# Side-chain swaps in a nanobody against a HicB family protein

A serine on a strand of the target, a bacterial HicB family protein, sits where two loops of the nanobody binder meet and forms hydrogen bonds with both. Every structure and outcome described here is a computational prediction, not a measurement.

Target sequence: MNNTIMYKGYIGSVEFSEEDCIFFGKVLGIRSLISYEGENAKELLDDFHGAVDDYLDTCKAQGKEPEVAFKGSFNIRLSPELHKKIFVYATSNKISINKYIEETLNNSPAAKISI

Starting binder sequence: QVQLVETGGGLVQPGGSLRLSCTASGFSFIAGVMNWVRQAPGKGLEWLSGIDLLFGNTYYADSVKGRFTISRDNAKNTLYLQMNSLQPDDTAVYFCAKAHSVFLDLTVGLEFMNYWGQGTQVTVSS

Predicted structure:
């Protein structure tokens, strides 16, 4: 997780602007744009924390639920051939397509990333 | 220390145009959202427009959509509000303000603006 930071369950990017000689980033995985900047690591983290807190405080003030970045549900598009293959396999093994996909992904390299 | 300074206010006739400027110092004009907000005599604050600094997306209140245009010049750390077809109801003190975020599906929360300018007076009168 070398290029990300986390606060109160939100994950944010860390980028560097050569032109402005400053670090910046945004919260990932939500539709709202929450961004921050800092001249060094401490300032960046402080601004990131402030940005997330402002978002959460705004949600509370307006009686709205904060967006949840990673709900475990999203749309994918597969080739028709692969779709048929996983359907046949899952049906033959008496599991759902969702269960088959999740288990397959959980055994992949991405599942080993520490957060 | 962040400072925001508005200029360009003044007296203009109904139907006229005016361009406001907001010059920023003390931050790099890369992240966050810059906003224009106004306060008419005896009224509360009204959010008008915003521009996110990271991607340049622009947002407008229904009351000014089509008449006002927000823009920026990053080289000068300056935010602009071009106001056309001005009417007496547009008479107000105009402020620029900075916030961290554009919140999808939320009303812009004026209490969550992190920095405010001093304001510039716009008067629309015959």
């Amino acid at each position: 997780m070398n290029n990300t930071i986390m606060y109160k369950g939100y994950i944010g990017s860390v980028e560097f602007s050569e032109e402005d000689c400053i670090f910046f980033g945004k919260v990932l995985g939500i539709r709202s744009l929450i961004s921050y900047e800092g001249e060094n690591a401490k300032e960046l983290l402080d601004d990131f924390h402030g940005a997330v807190d402002d978002y959460l405080d705004t949600c509370k003030a307006q009686g709205k639920e904060p967006e949840v970045a990673f709900k475990g549900s999203f749309n994918i598009r597969l080739s028709p051939e692969l779709h048929k293959k996983i359907f046949v396999y899952a049906t033959s093994n008496k599991i759902s397509i969702n269960k088959y996909i999740e288990e397959t992904l959980n055994n992949s390299p991405a599942a080993k990333i520490s957060i | 220390q962040v400072q925001l300074v508005e200029t360009g206010g003044g007296l203009v006739q109904p139907g006229g145009s005016l361009r406001l400027s907001c010059t920023a110092s003390g931050f790099s004009f890369i992240a966050g959202v810059m906003n224009w907000v106004r306060q008419a005599p005896g009224k509360g604050l009204e959010w008008l427009s915003g521009i996110d600094l990271l991607f340049g997306n622009t947002y407008y209140a229904d009351s000014v959509k089509g008449r006002f245009t927000i823009s920026r010049d990053n080289a000068k750390n300056t935010l602009y509000l071009q106001m056309n077809s001005l009417q007496p109801d547009d008479t107000a003190v105009y402020f620029c303000a900075k916030a961290h975020s554009v919140f999808l599906d939320l009303t812009v929360g004026l209490e969550f603006m992190n920095y405010w300018g001093q304001g510039t007076q716009v008067t629309v009168s015959s």

Numbering is sequential along each chain rather than by an antibody scheme. The binder's CDR1 and CDR2 lie against the target strands around that serine, S35, while CDR3 reaches the helical face spanning target D47 to Q62. Each design modifies the best one so far, called the working design.

## L104A

L104A is predicted to stabilize the complex greatly and gives the new working design. Both leucine and alanine at this CDR3 position touch target R31 and keep a backbone hydrogen bond to target S32. Nearby, binder V102 gains contact with target L33 and binder F103 with target C59, while binder T107 loses its backbone bond to target Q62. The smaller side chain probably lets the loop settle more closely.

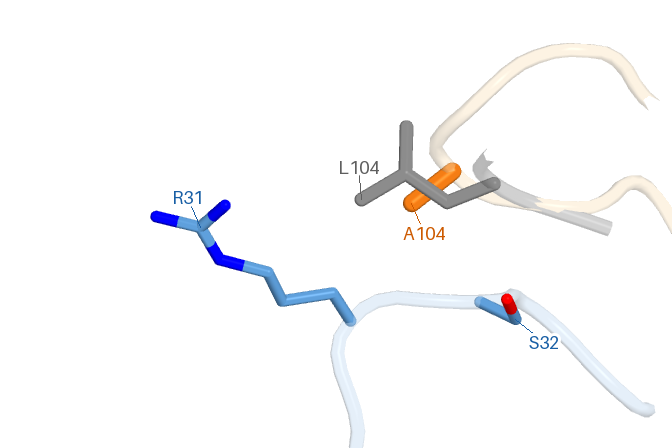
L104A beside target R31 and S32, with the old side chain gray, the new one orange and target residues blue. These views use one predicted model apiece and draw its polar contacts as dashes; the text goes by what most predictions agree on, which may be fewer bonds.

## S28Y/T107L

S28Y/T107L scores below the working design and is dropped. In CDR1, tyrosine keeps the serine's contacts with target I22 and E37 and adds a hydrogen bond to target E39. In CDR3, leucine rests on target Q62 and K64 as threonine does. Binder V102 loses its packing against target L33, but the contacts do not clearly explain the decline.

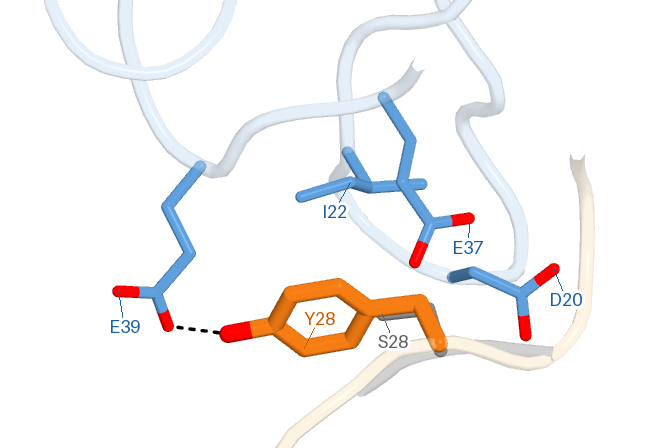
S28Y with target D20, I22, E37 and E39.

## T107S

T107S is predicted to destabilize the complex and is not kept. Serine forms a hydrogen bond to target K64 but gives up the threonine's packing against target Q62 and K64. This suggests that the methyl group's contact is worth more than the new polar bond.

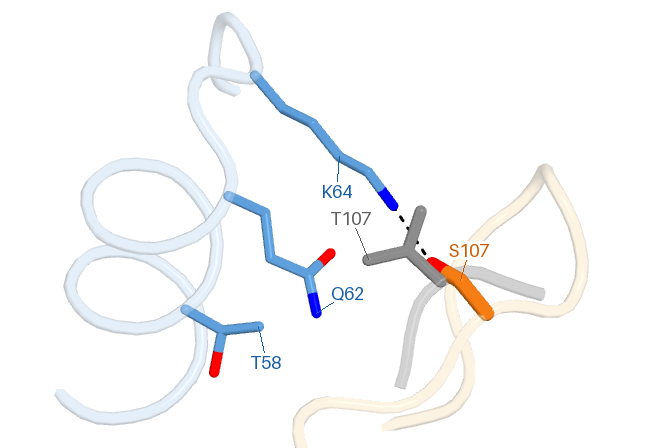
T107S with target T58, Q62 and K64.

## D105R/F112K

The D105R/F112K design scores far below the working design. Binder D105 forms a salt bridge with target K64, whereas arginine brings a positive charge close to target R31. Lysine trades the phenylalanine's contacts with target T58 and A61 for salt bridges to target D54 and D57. The backbone pairing of binder H100 with target S35 also disappears. Repulsion and a shifted CDR3 may outweigh the new bridges, though neither swap is isolated.

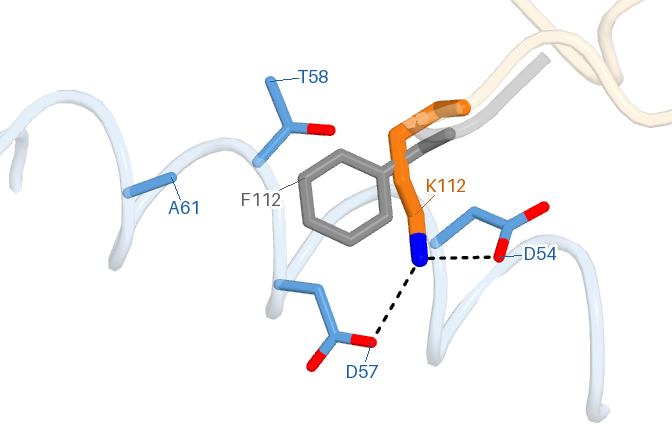
F112K with target D54, D57, T58 and A61.

## S28P/D105G

A large destabilization is predicted for S28P/D105G. Proline, which has no amide hydrogen, still touches target I22 but loses the backbone bond to target E37. Glycine replaces the salt bridge to target K64 with a backbone hydrogen bond. Both designs lacking binder D105 lose the same CDR3 packing against target L33 and C59, so the aspartate may help position the loop.

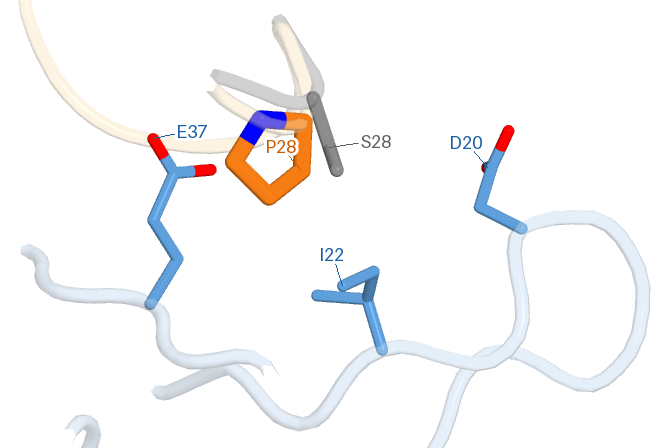
S28P with target D20, I22 and E37.

## S101W/V102G

S101W/V102G scores far below the working design. Before the swaps, binder S101 touches target I34, and binder V102 meets target L33 through both backbone and side chain. The altered binder cannot be placed reliably, so its contacts are unknown. Tryptophan may be too bulky, or glycine may loosen the paired backbone.

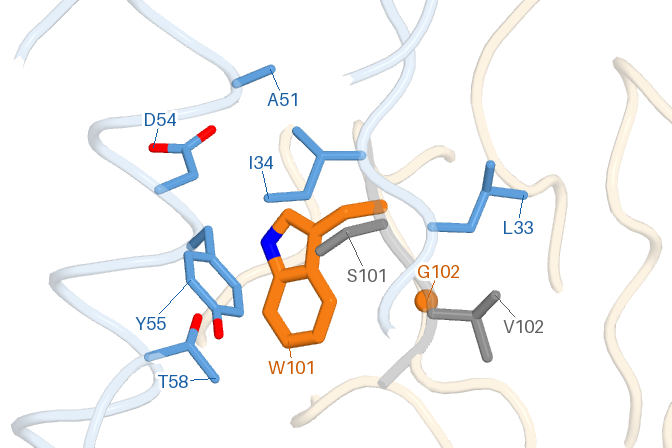
S101W/V102G with target L33, I34, A51, D54, Y55 and T58.

## A31Q/L54M

A31Q/L54M is predicted to destabilize the complex severely. In the working design, binder A31 fits against target S35, Y36 and E37, and L54 in CDR2 lies on target F24, K26 and S35. No dependable model of the new complex emerges. Glutamine could crowd the close approach to the strand, but the methionine may also be responsible.

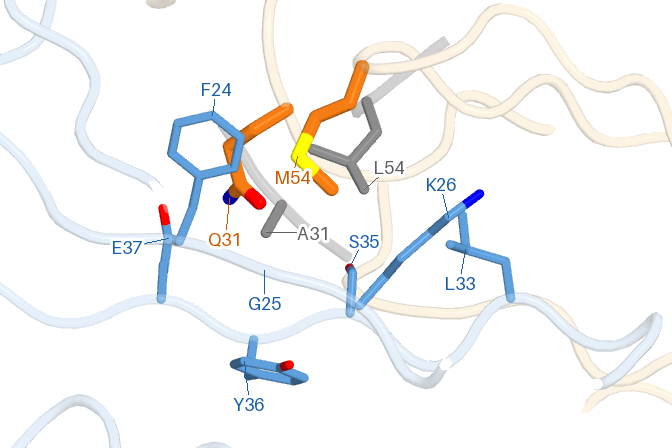
A31Q/L54M with target F24, K26, S35, Y36 and E37.

## S101F/E111G

S101F/E111G scores about level with the working design, which is retained. Phenylalanine extends the serine's contact with target I34 to D54, Y55 and T58 on the target helix. Glycine removes a glutamate that only grazes target A61 and Q62. Binder V102 and F112 lose packing against target L33 and D57, respectively, so gains and losses may cancel.

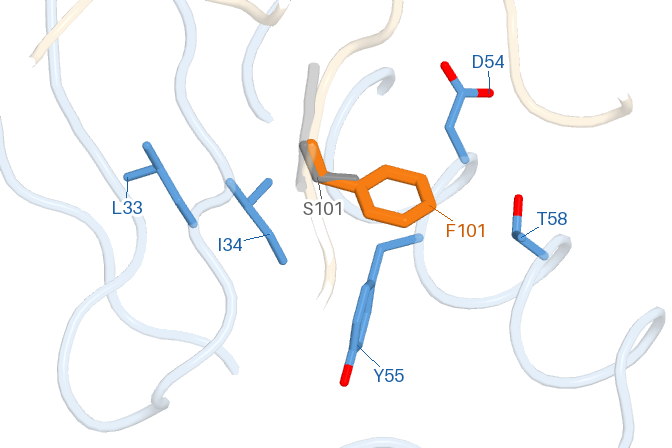
S101F with target L33, I34, D54, Y55 and T58.

## H100M/G109H

With H100M/G109H, the binder scores far below the working design. Binder H100 hydrogen-bonds to target D47 and D54 and pairs with the backbone of target S35. Methionine lies against target G50, A51 and D54 but makes none of these bonds. The new histidine at 109 gains packing against target T58 and Q62 and a hydrogen bond to target K64. Loss of the polar network at 100 is a plausible cause, although the swaps are not separated.

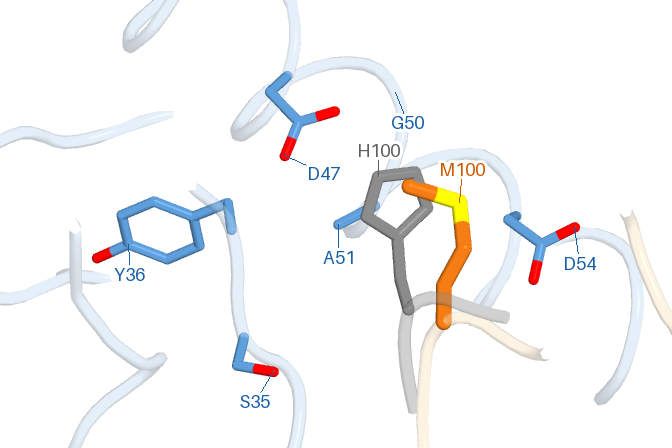
H100M with target S35, Y36, D47, G50, A51 and D54.

## A104S/F112G

A104S/F112G leaves predicted stability essentially unchanged and is not carried forward. Serine keeps the alanine's contacts and adds a hydrogen bond to target E67. Glycine exchanges the ring's packing on target D57, T58 and A61 for a backbone bond to T58, and binder E111 moves against the helix. Lost packing against target L33 and I34 may offset these gains.

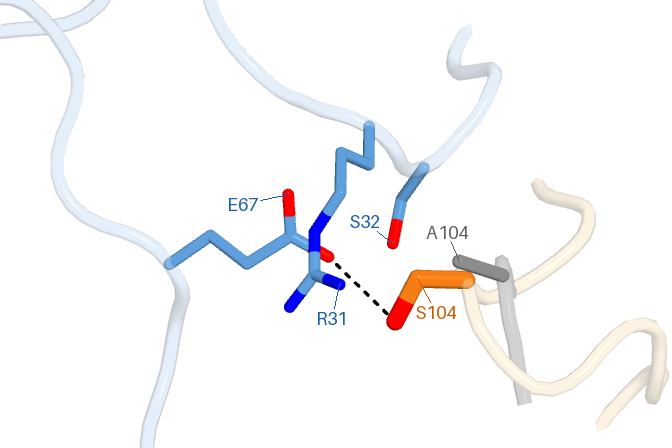
A104S with target R31, S32 and E67.

## S101L/E111F

S101L/E111F scores below the working design. Leucine reaches target D54 and Y55 as well as I34, but phenylalanine finds no lasting partner where the glutamate brushes target A61 and Q62. Binder V102 and F112 also lose packing against target L33 and A61, respectively. An exposed hydrophobic ring at 111 may cost more than the leucine supplies.

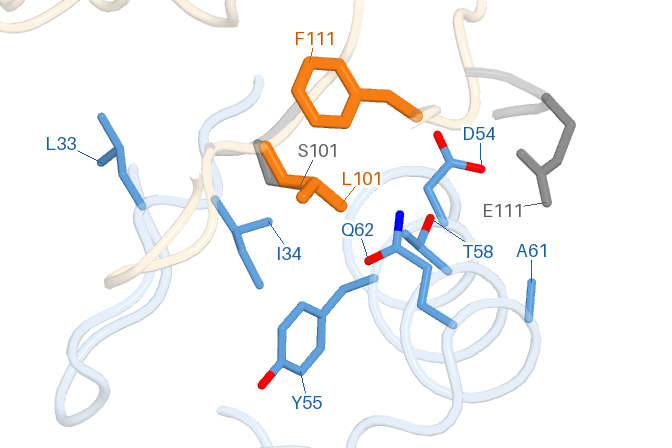
S101L/E111F with target I34, D54, Y55, A61 and Q62.

## L110V/F112G

L110V/F112G is predicted to stabilize the complex, and both swaps join L104A in the working design. Neither leucine nor valine at 110 holds a persistent target contact. Glycine again replaces ring packing with a backbone bond to target T58, and binder E111 settles on target T58, A61 and Q62, although packing against target L33 and I34 is lost. Because F112G gives no net gain alongside A104S, its companion swap appears to matter, perhaps through loop shape.

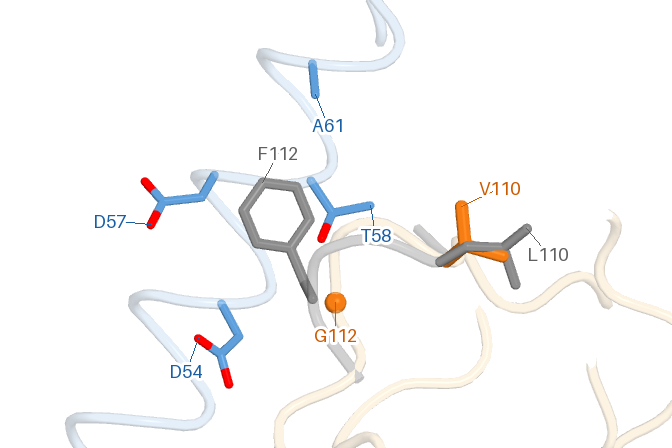
L110V/F112G with target D54, D57, T58 and A61.

## S101F/G109P

S101F/G109P scores above the working design and replaces it. The serine and glycine make only glancing contacts, whereas phenylalanine lies against target I34, D54, Y55 and T58, and proline against target T58 and Q62. Binder V102 regains its packing with target L33, while binder H100 and E111 lose some of theirs. The ring probably fills space between strand and helix, and proline may stiffen the loop. S101F is neutral in its earlier pairing with E111G, so it cannot take the credit alone.

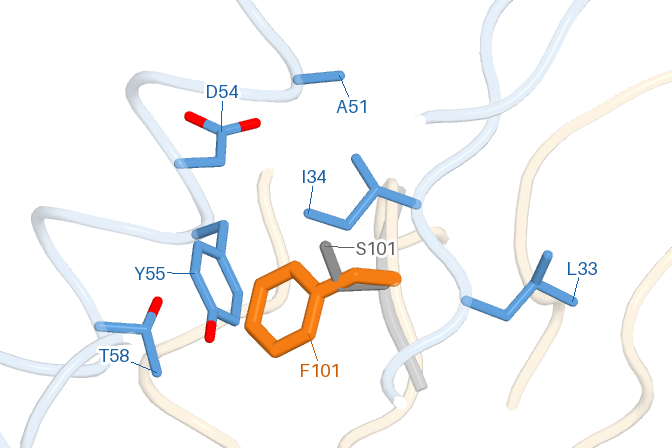
S101F with target L33, I34, A51, D54, Y55 and T58.

## S28K/V102I

S28K/V102I makes no appreciable difference to predicted stability, and the working design stands. Lysine preserves the contact with target I22 and the backbone bond to target E37. Isoleucine, β-branched like valine, preserves both interactions with target L33. These positions seem to tolerate swaps that leave the existing contacts intact.

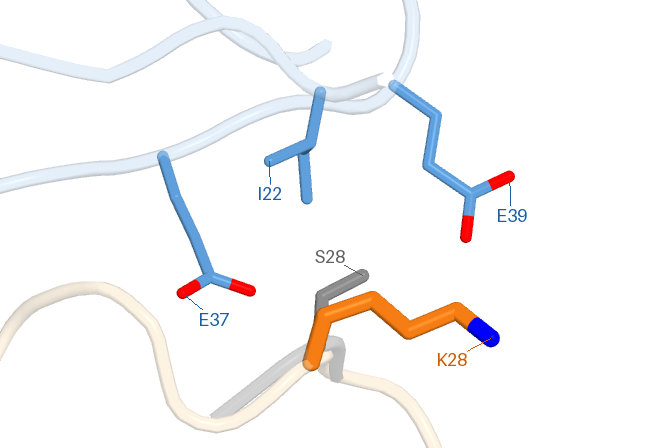
S28K with target I22, E37 and E39.

## F103I/A104T

F103I/A104T is predicted to destabilize the complex. Binder F103 nestles against target Y55, T58, C59 and K64, a surface that isoleucine only skims. Threonine at 104 touches target R31 and E67 but loses the backbone bond to target S32. Either the missing ring or the added branching could account for the result.

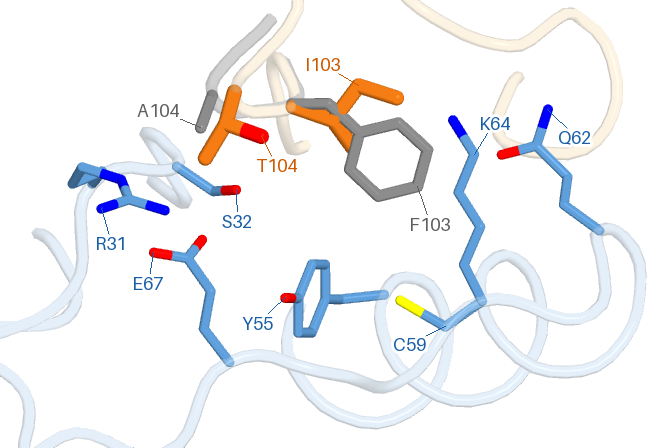
F103I/A104T with target R31, S32, Y55, C59, K64 and E67.

## F55E/A104P

The F55E/A104P design scores below the working design. In CDR2, glutamate keeps contact with target L33 and replaces aromatic packing against target K26 with a salt bridge. Proline touches target R31 and S32 but loses the backbone bond to S32. That loss may be the cost, or an exposed salt bridge may be a poor substitute for the ring.

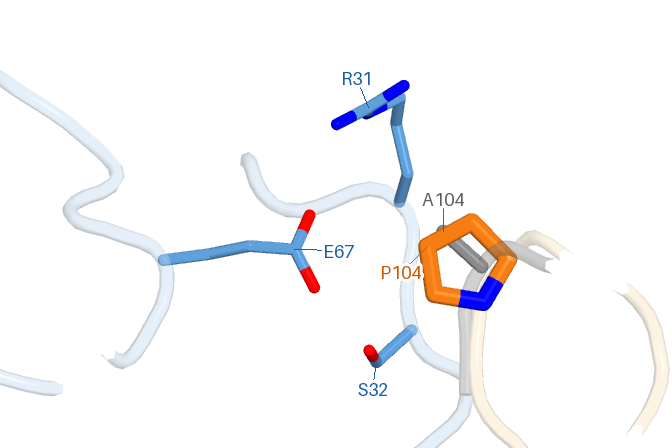
A104P with target R31, S32 and E67.

## S101F/L104A/G109P/L110V/F112G

The best design overall carries S101F/L104A/G109P/L110V/F112G, all in CDR3. It scores far above the starting binder, and its interface is predicted with confidence.

Final binder sequence: QVQLVETGGGLVQPGGSLRLSCTASGFSFIAGVMNWVRQAPGKGLEWLSGIDLLFGNTYYADSVKGRFTISRDNAKNTLYLQMNSLQPDDTAVYFCAKAHFVFADLTVPVEGMNYWGQGTQVTVSS

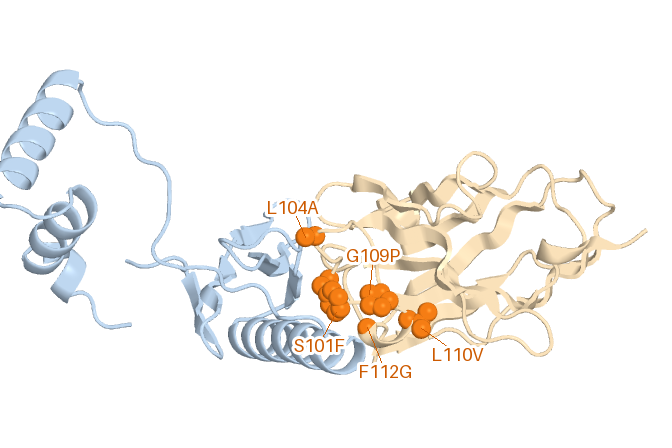
The whole final complex, with the target pale blue, the binder pale orange and side chains that differ from the start as orange spheres.

The predictions favor a binder that holds the target segment from S32 to E37 through backbone hydrogen bonds, made by binder positions 28, 30, 31, 32, 100, 102 and 104. Around these, the best design places hydrophobic I30, L54 and F55 over the target strands, a small residue at 31 and a β-branched one at 102. A small side chain at binder 104 is the only gain shown by a single swap.

Toward the target helix, the predictions favor binder H100 between target D47 and D54, aromatic rings at binder 101 and 103, and an acidic residue at 105 facing target K64. Proline at 109, valine at 110 and glycine at 112 complete the binder loop. These preferences rest on paired swaps and are less certain.

The predictions disfavor trimming binder T107 to serine. They also count against designs with proline at 28 or 104, a positive charge at 105, or added bulk at 31. New salt bridges or hydrogen bonds do not rescue designs that give up established backbone bonds and close packing.